The target was a bacterial ChsH2 C-terminal OB-fold domain-containing protein.

Target sequence: MAAEKREVILKEGLWSDERSTGGEVQLLGSECLDCGEVFSAPREIGLCGYCQSKNLKSIRLSTRGKIYSYTVIMQRPPVYYQGPVPYAIGFVELPEGVRVETLFTDCNFDDLQIGLEVELVLRKLHQDEAGNDVITYMFRPAA

Starting nanobody, numbered sequentially: EVQLVESGGGLVQAGGSLRLSCVASGIDIEYHLLAWYRQPPGNERDWVATIFGGGTMYADSVKGRFTVSRDNAKNTLYLQMNSLEPEDTATYYCWDLFTQIWGQGTLVTVSS

This is the structural model for those sequences.
């Protein structure tokens, strides 16, 4: 029991984390090898959304994108989110043409605007009953 | 265990109405950010609507025709779809932002 188990991921298959080997955190997506379309996250059904092909390849998506849309929520978040109030949600468009629904973090909501460059980060969503920090992806304004 | 189960899909004539349901277990939907997505045949999965504690958001293609709502006592999310068009034909999924859980989907077919 040597390893510290204070962080757990929210859901497998959403991102790869190569920081221990000098790489970066990247969301996972799928590329259809028959039609070339790219999708966020591996699709649960295993079919291309355009051509229904099963010929999908797992890929790593860009770490930077632009805010496509957002809104600021003034109401108290659920127990599954232990972040601040207010908080912001919306969509980030990645260079691959996919849109990712996400929380925004590390910013004042006054700084958000459509087209703002943002970057992928991993952040604590909440603490579970065992005391582990549950980690998920979020986006923050790029430096 | 968190589960989302959609129902209410089926065959409907153009101009008609249909109400989809998404029953949640393992979460209290009142405090979650829940969305409807749809996947038309031969197309990618598209966002339809999101409901949260302070309001709702809709895709431009469904504004004025679709209404997302919830019944907290039944822990159920609804999508009321009116003035249906053949282009609304898709498998409809509910999804929760905080847990990243998808339902299994319910098929809606709109015939002309």
């Amino acid at each position: 029991m040597a390893a510290e188990k204070r962080e757990v991921i929210l859901k497998e298959g959403l991102w790869s984390d190569e920081r221990s080997t000098g790489g970066e955190v990247q969301l996972l997506g799928s590329e259809c090898l028959d039609c070339g379309e790219v999708f966020s996250a591996p699709r649960e059904i295993g079919l291309c959304g355009y051509c229904q092909s099963k010929n999908l390849k797992s890929i790593r998506l860009s770490t930077r994108g632009k805010i496509y849309s957002y809104t600021v929520i003034m109401q108290r978040p659920p127990v599954y989110y232990q972040g601040p109030v207010p908080y912001a949600i919306g969509f980030v468009e990645l260079p691959e043409g996919v849109r990712v629904e996400t929380l925004f973090t590390d910013c004042n909501f006054d700084d958000l605007q459509i087209g703002l460059e943002v970057e992928l980060v991993l952040r604590k969503l909440h603490q579970d009953e065992a005391g582990n920090d549950v980690i998920t992806y979020m986006f923050r304004p790029a430096a | 265990e968190v589960q989302l189960v959609e129902s209410g899909g089926g065959l409907v004539q153009a101009g008609g109405s249909l109400r989809l349901s998404c029953v949640a277990s393992g979460i209290d939907i009142e405090y979650h950010l829940l969305a409807w997505y749809r996947q038309p045949p031969g197309n990618e999965r598209d966002w339809v609507a999101t409901i949260f504690g302070g309001g709702t958001m809709y895709a431009d293609s469904v504004k004025g025709r679709f209404t997302v709502s919830r019944d907290n006592a039944k822990n159920t999310l609804y999508l009321q779809m009116n003035s249906l068009e053949p282009e609304d034909t898709a498998t409809y999924y509910c999804w929760d932002l905080f847990t990243q859980i998808w339902g299994q989907g319910t098929l809606v077919t709109v015939s002309s």

All structures and binding changes described here came from computational prediction rather than measurement.

The first mutant combined G54L in CDR2 with F98L in CDR3 and ranked lower than the starting design, which remained the template. G54 had only grazed target Q75, whereas F98 had nestled among target P78, Y80, Y81, Y87, L103 and L125. No reliable pose emerged, but leucine may have filled that largely aromatic patch less well.

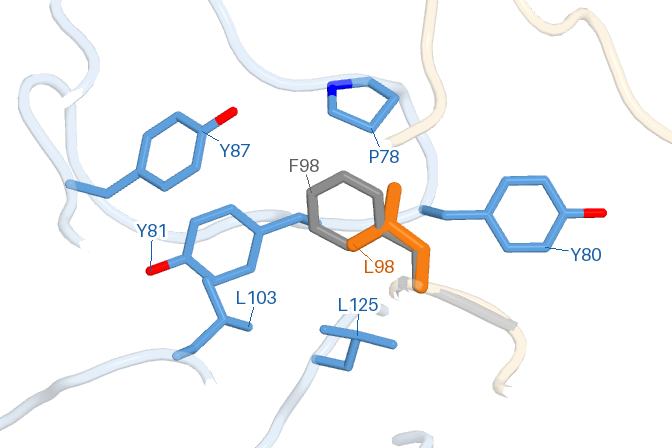
F98L overlaid on the template pose near target Y80, Y81 and L103, with the old side chain gray, the new one orange and target residues blue. Here and below, any dashes link polar atoms that lie close in one sampled model; a bond that most other predictions lack is treated as absent in the text.

I27L in CDR1, paired with G54F, was predicted to be very harmful. I27 had rested against target Y80. Altered branching there or a bulky ring near target Q75 could have disturbed the fit, but the mutant's placement was too uncertain to tell.

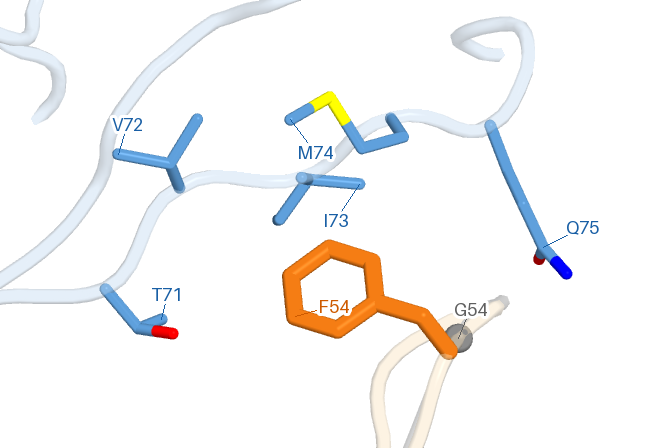
G54F overlaid on the template pose near target I73 and Q75.

G26N in CDR1 and I101V in CDR3 left the ranking essentially unchanged and were not kept. Asparagine skimmed target Y80 as glycine had, while the shorter valine lost a faint contact with target K11. Both positions appeared peripheral.

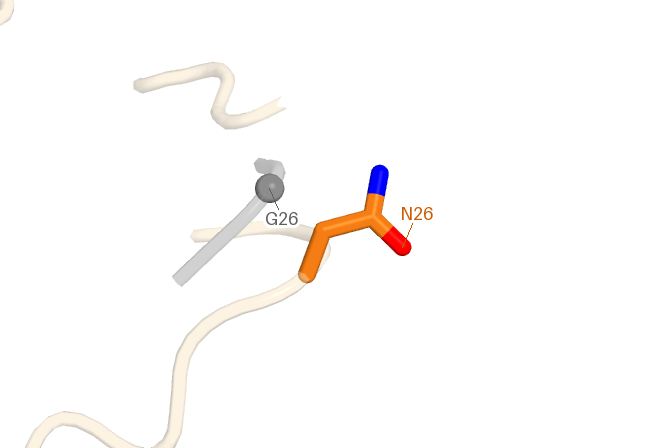
G26N, with no target residue close enough to be shown.

With Y31I in CDR1 and F52L in CDR2, the nanobody was expected to be a weaker binder. Y31 had lain against target P78, and F52 against target T71 and I73. The model found no dependable pose, perhaps because the branched replacements lacked the rings' broad packing surfaces.

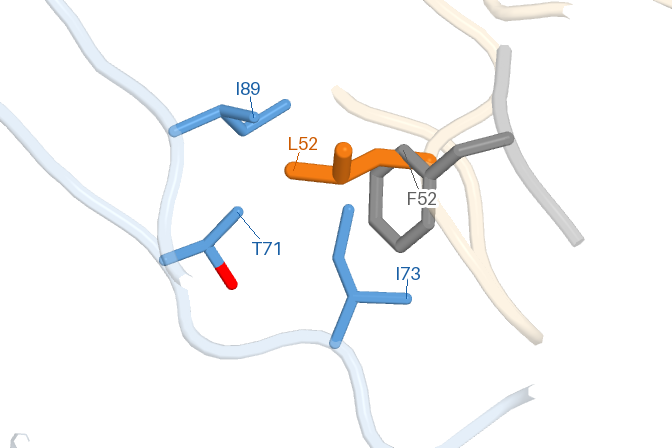
F52L overlaid on the template pose near target T71, I73 and I89.

G53S in CDR2 together with W95H in CDR3 ranked far lower. G53 had brushed target Q75, and W95 had packed against target E101. Serine may have restricted the loop, or histidine supplied too little bulk; without a credible complex, the effects could not be separated.

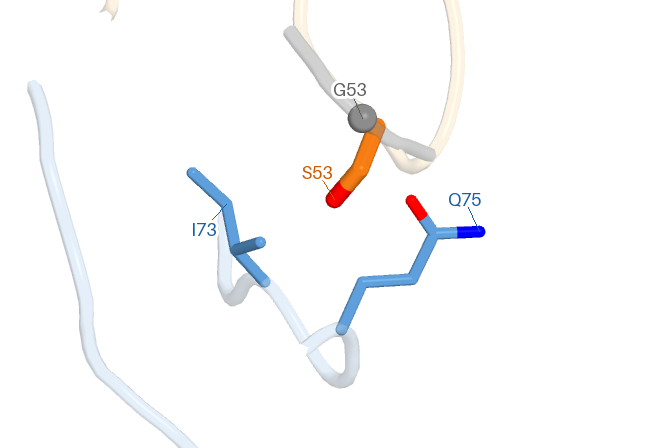
G53S overlaid on the template pose near target I73 and Q75.

The single CDR2 mutation T50N made binding less likely, by the model. T50 had made only slight contact with target E101. Asparagine can donate hydrogen bonds to a carboxylate, but no trustworthy pose was obtained, and the decline went unexplained.

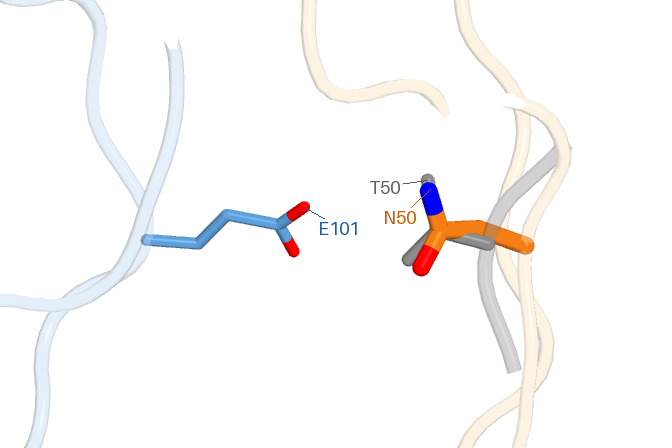
T50N overlaid on the template pose beside target E101.

G54E with the CDR3 mutation L97F ranked far higher, and this mutant became the template. E54 packed against target Q75, which glycine had scarcely reached. Where L97 had leaned on target E101, the larger F97 met target T102, L103, T136 and Y137. Framework residue E44 also gained a salt bridge to target R43, although binder Q100 lost its hold on target Y137. The broader packing plausibly helped, but neither mutation could be credited alone.

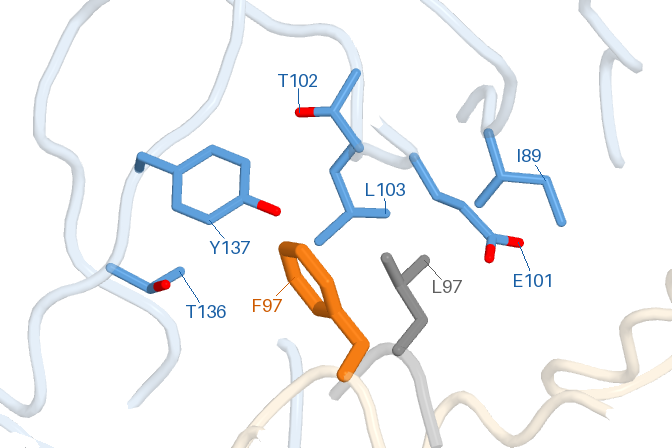
L97F among target T102, L103, T136 and Y137.

Q100Y in CDR3 was predicted to be helpful and was carried forward. Like glutamine, tyrosine packed against target K11 and L14, but it also restored a hydrogen bond to target Y137. A ring tipped with a hydroxyl seemed suited to this partly nonpolar site, even though binder Y37 and W95 loosened their contacts with target E101.

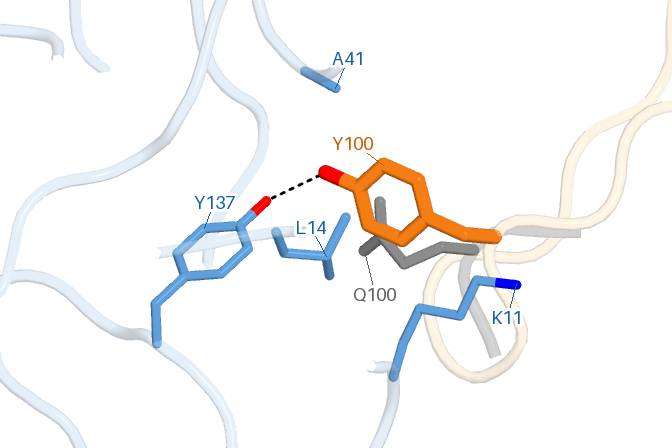
Q100Y beside target K11, L14 and Y137.

The CDR3 pair W95Q and F98S was expected to give a much weaker binder. By now W95 only grazed target E101, while F98 sat against target L10, Y80 and L125. The mutant could not be placed reliably. Putting a small polar serine in that hydrophobic patch was the likelier cause.

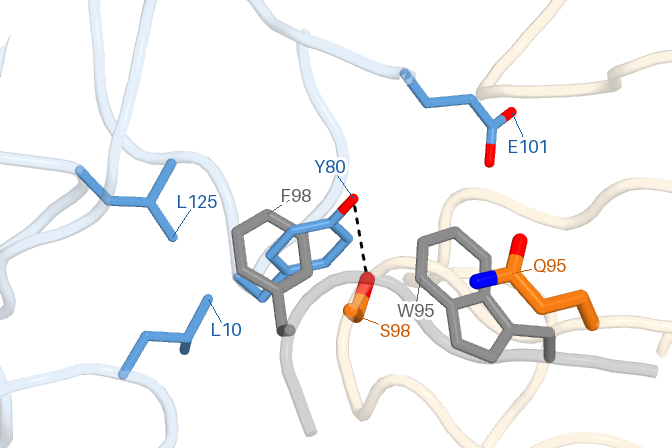
F98S and W95Q with target L10, Y80, E101 and L125.

Y31H combined with T50N ranked higher and became the new template. Y31 had spanned target P78, V79 and Y80, whereas the smaller histidine kept only V79. T50 had by then acquired a hydrogen bond to target E101, which asparagine preserved, and binder F97 gained packing against that glutamate. These contacts did not clearly explain the gain. Since T50N alone had ranked lower earlier, its effect may have depended on the surrounding mutations.

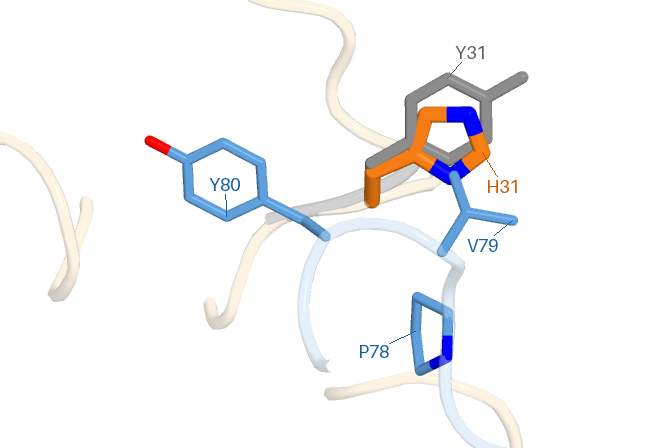
Y31H beside target P78, V79 and Y80.

H32S in CDR1 with G55N in CDR2 was much less likely to bind, by the model. H32 had packed against target Y80, but serine only brushed P78 and Y80. N55 added little near target T71 and I73. The pose shifted, and binder H31 lost target V79, suggesting that the ring at position 32 had helped seat CDR1.

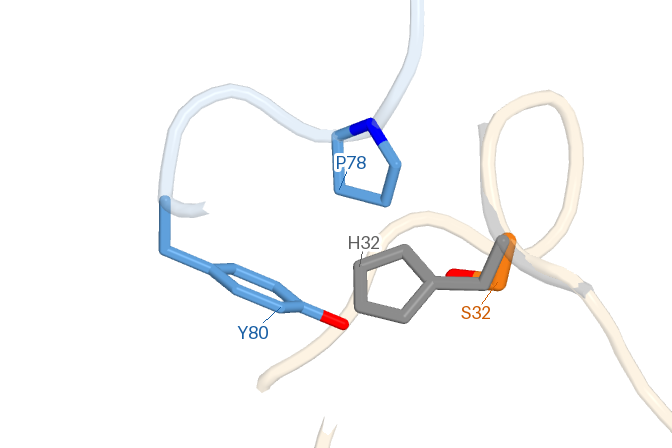
H32S near target P78 and Y80, with the template overlaid on the mutant pose.

F97T and F98Y in CDR3 together ranked lower. Threonine hydrogen-bonded to target E101 but gave up phenylalanine's packing on target Y137. Y98 left the L10, Y80 and L125 patch and formed hydrogen bonds with target T102 and the backbone of L103 and Y137. CDR1 lost its packing on target V79 and Y80, so the new polar contacts apparently did not repay the lost packing.

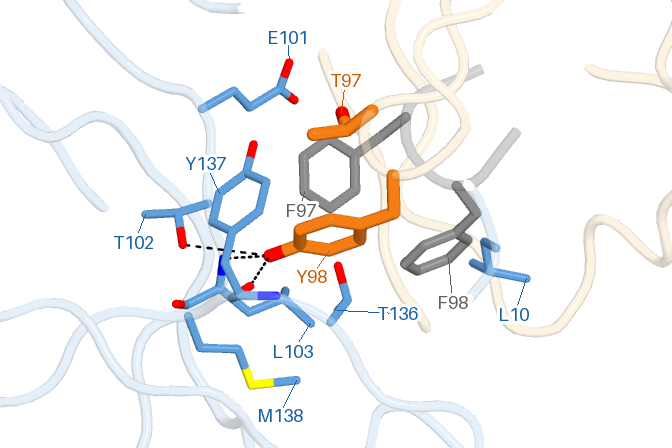
F98Y and F97T near target E101, T102, L103 and Y137.

Pairing F98Y with F97L instead was predicted to be very harmful. The model gave no convincing arrangement to replace the contacts of F97 with target E101 and Y137, or of F98 with its hydrophobic patch. Unlike threonine, leucine could offer the glutamate no side-chain hydrogen bond, which might explain the steeper fall.

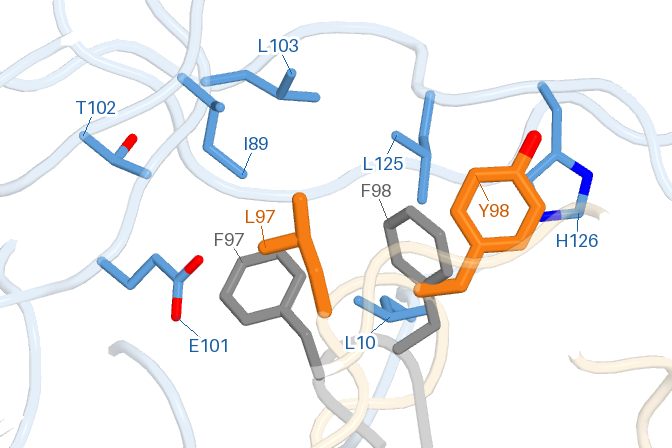
F98Y and F97L near target L10, E101, L103 and L125.

F98Y alone also ranked far lower. Its pose was uncertain, but the only chemical difference was a hydroxyl, which may have been crowded or left without a partner among target L10, Y80 and L125. Evidently F97T had partly softened this penalty.

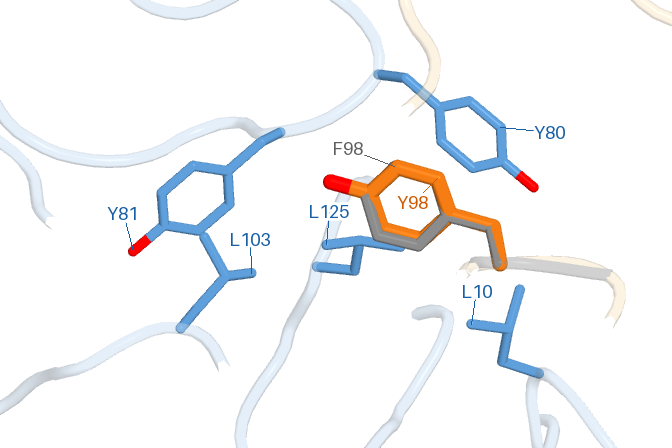
F98Y overlaid on the template pose near target L10, Y80 and L125.

The mutant carrying G53R in CDR2 and F97S in CDR3 was expected to be a much weaker binder. Arginine packed against target Y87, which glycine had just skimmed. Serine traded the ring's packing on target E101 and Y137 for a backbone hydrogen bond to Y137. The nanobody shifted, and CDR1 let go of target V79 and Y80. Either added bulk at 53 or lost bulk at 97 could have been responsible.

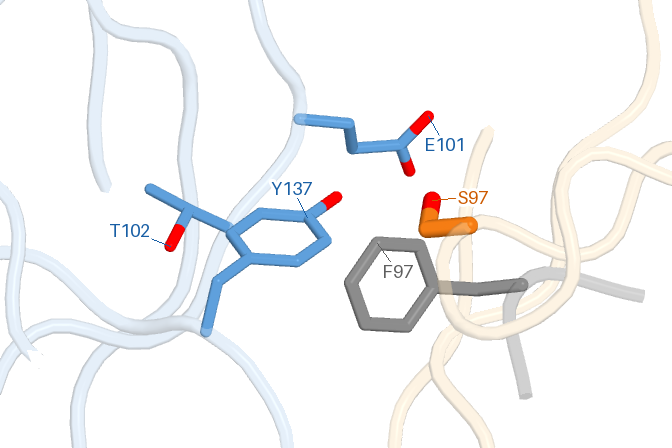
F97S beside target E101, T102 and Y137.

F98W made binding far less likely, by the model, and yielded no dependable pose. Tryptophan retained aromatic character, but its double ring was probably a poor match for the space phenylalanine occupied among target L10, Y80 and L125.

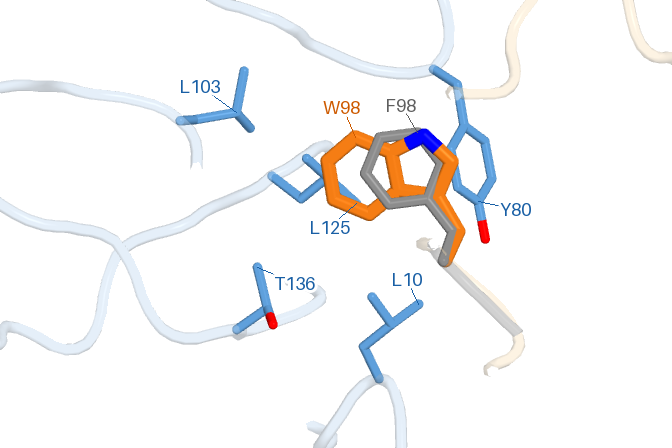
F98W overlaid on the template pose near target L10, Y80 and L125.

N50D in CDR2 with F97Y in CDR3 ranked far lower, and its placement was unresolved. N50 had hydrogen-bonded to target E101, so aspartate would have replaced a donor with a repelling negative charge. The hydroxyl added at 97, where phenylalanine had packed against target E101 and Y137, might also have interfered.

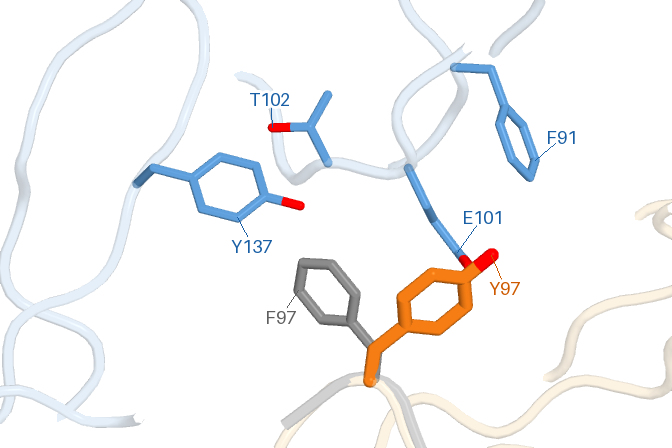
F97Y overlaid on the template pose near target E101 and Y137.

The CDR3 mutations F98K and Y100N were predicted to be very harmful. No reliable complex was modelled. Lysine would have brought a charge into the hydrophobic patch, while asparagine was probably too short to reproduce tyrosine's packing on target K11 and L14 and its hydrogen bond to Y137.

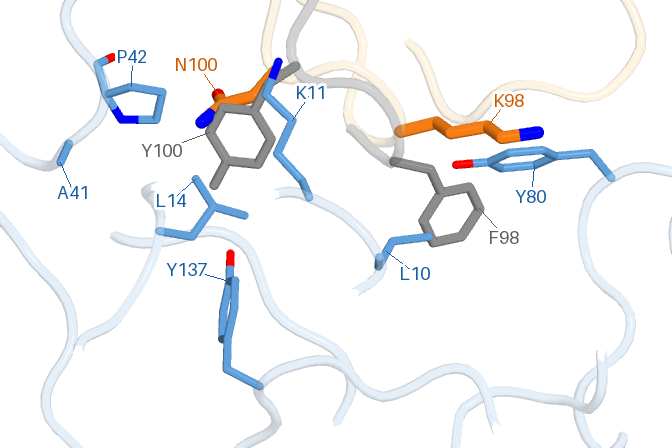
Y100N and F98K near target L10, K11, L14, Y80 and Y137.

The best design carried Y31H, T50N, G54E, L97F and Q100Y. It ranked far higher than the starting nanobody, and its interface was predicted with confidence.

Final sequence: EVQLVESGGGLVQAGGSLRLSCVASGIDIEHHLLAWYRQPPGNERDWVANIFGEGTMYADSVKGRFTVSRDNAKNTLYLQMNSLEPEDTATYYCWDFFTYIWGQGTLVTVSS

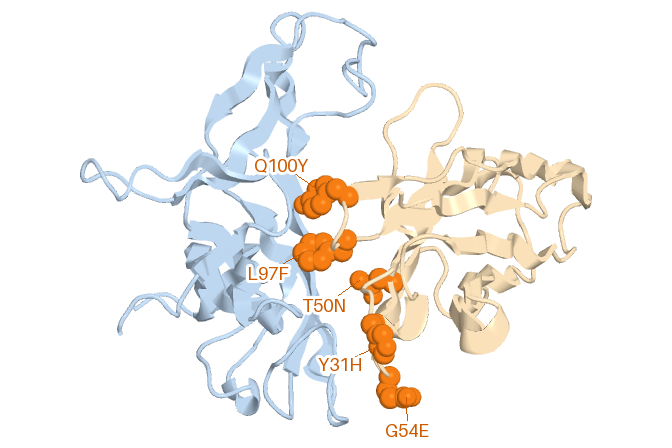
The final complex, with the target pale blue, the binder pale orange and the mutated side chains as orange spheres.

Overall, the predictions favored well-fitted aromatic side chains in CDR3: phenylalanine at 98 against target L10, Y80 and L125, phenylalanine at 97 against E101 and Y137, and tyrosine at 100 to cover K11 and L14 and hydrogen-bond to Y137. Position 98 appeared especially selective, since even tyrosine and tryptophan ranked far lower on their own.

On evidence from paired mutations, the predictions also favored histidines at 31 and 32 along target V79 and Y80, a neutral hydrogen-bond donor at 50 facing E101, a ring at 52, and glutamate at 54 beside Q75. The modelled interface drew further support from binder L33, W47 and M57 on the target strands around I89 and F91, and from binder E44 paired with target R43. The changes to avoid were replacing F98, shrinking the rings at 32, 52 or 97, placing a negative charge at 50, and trading hydrophobic packing for extra hydrogen bonds.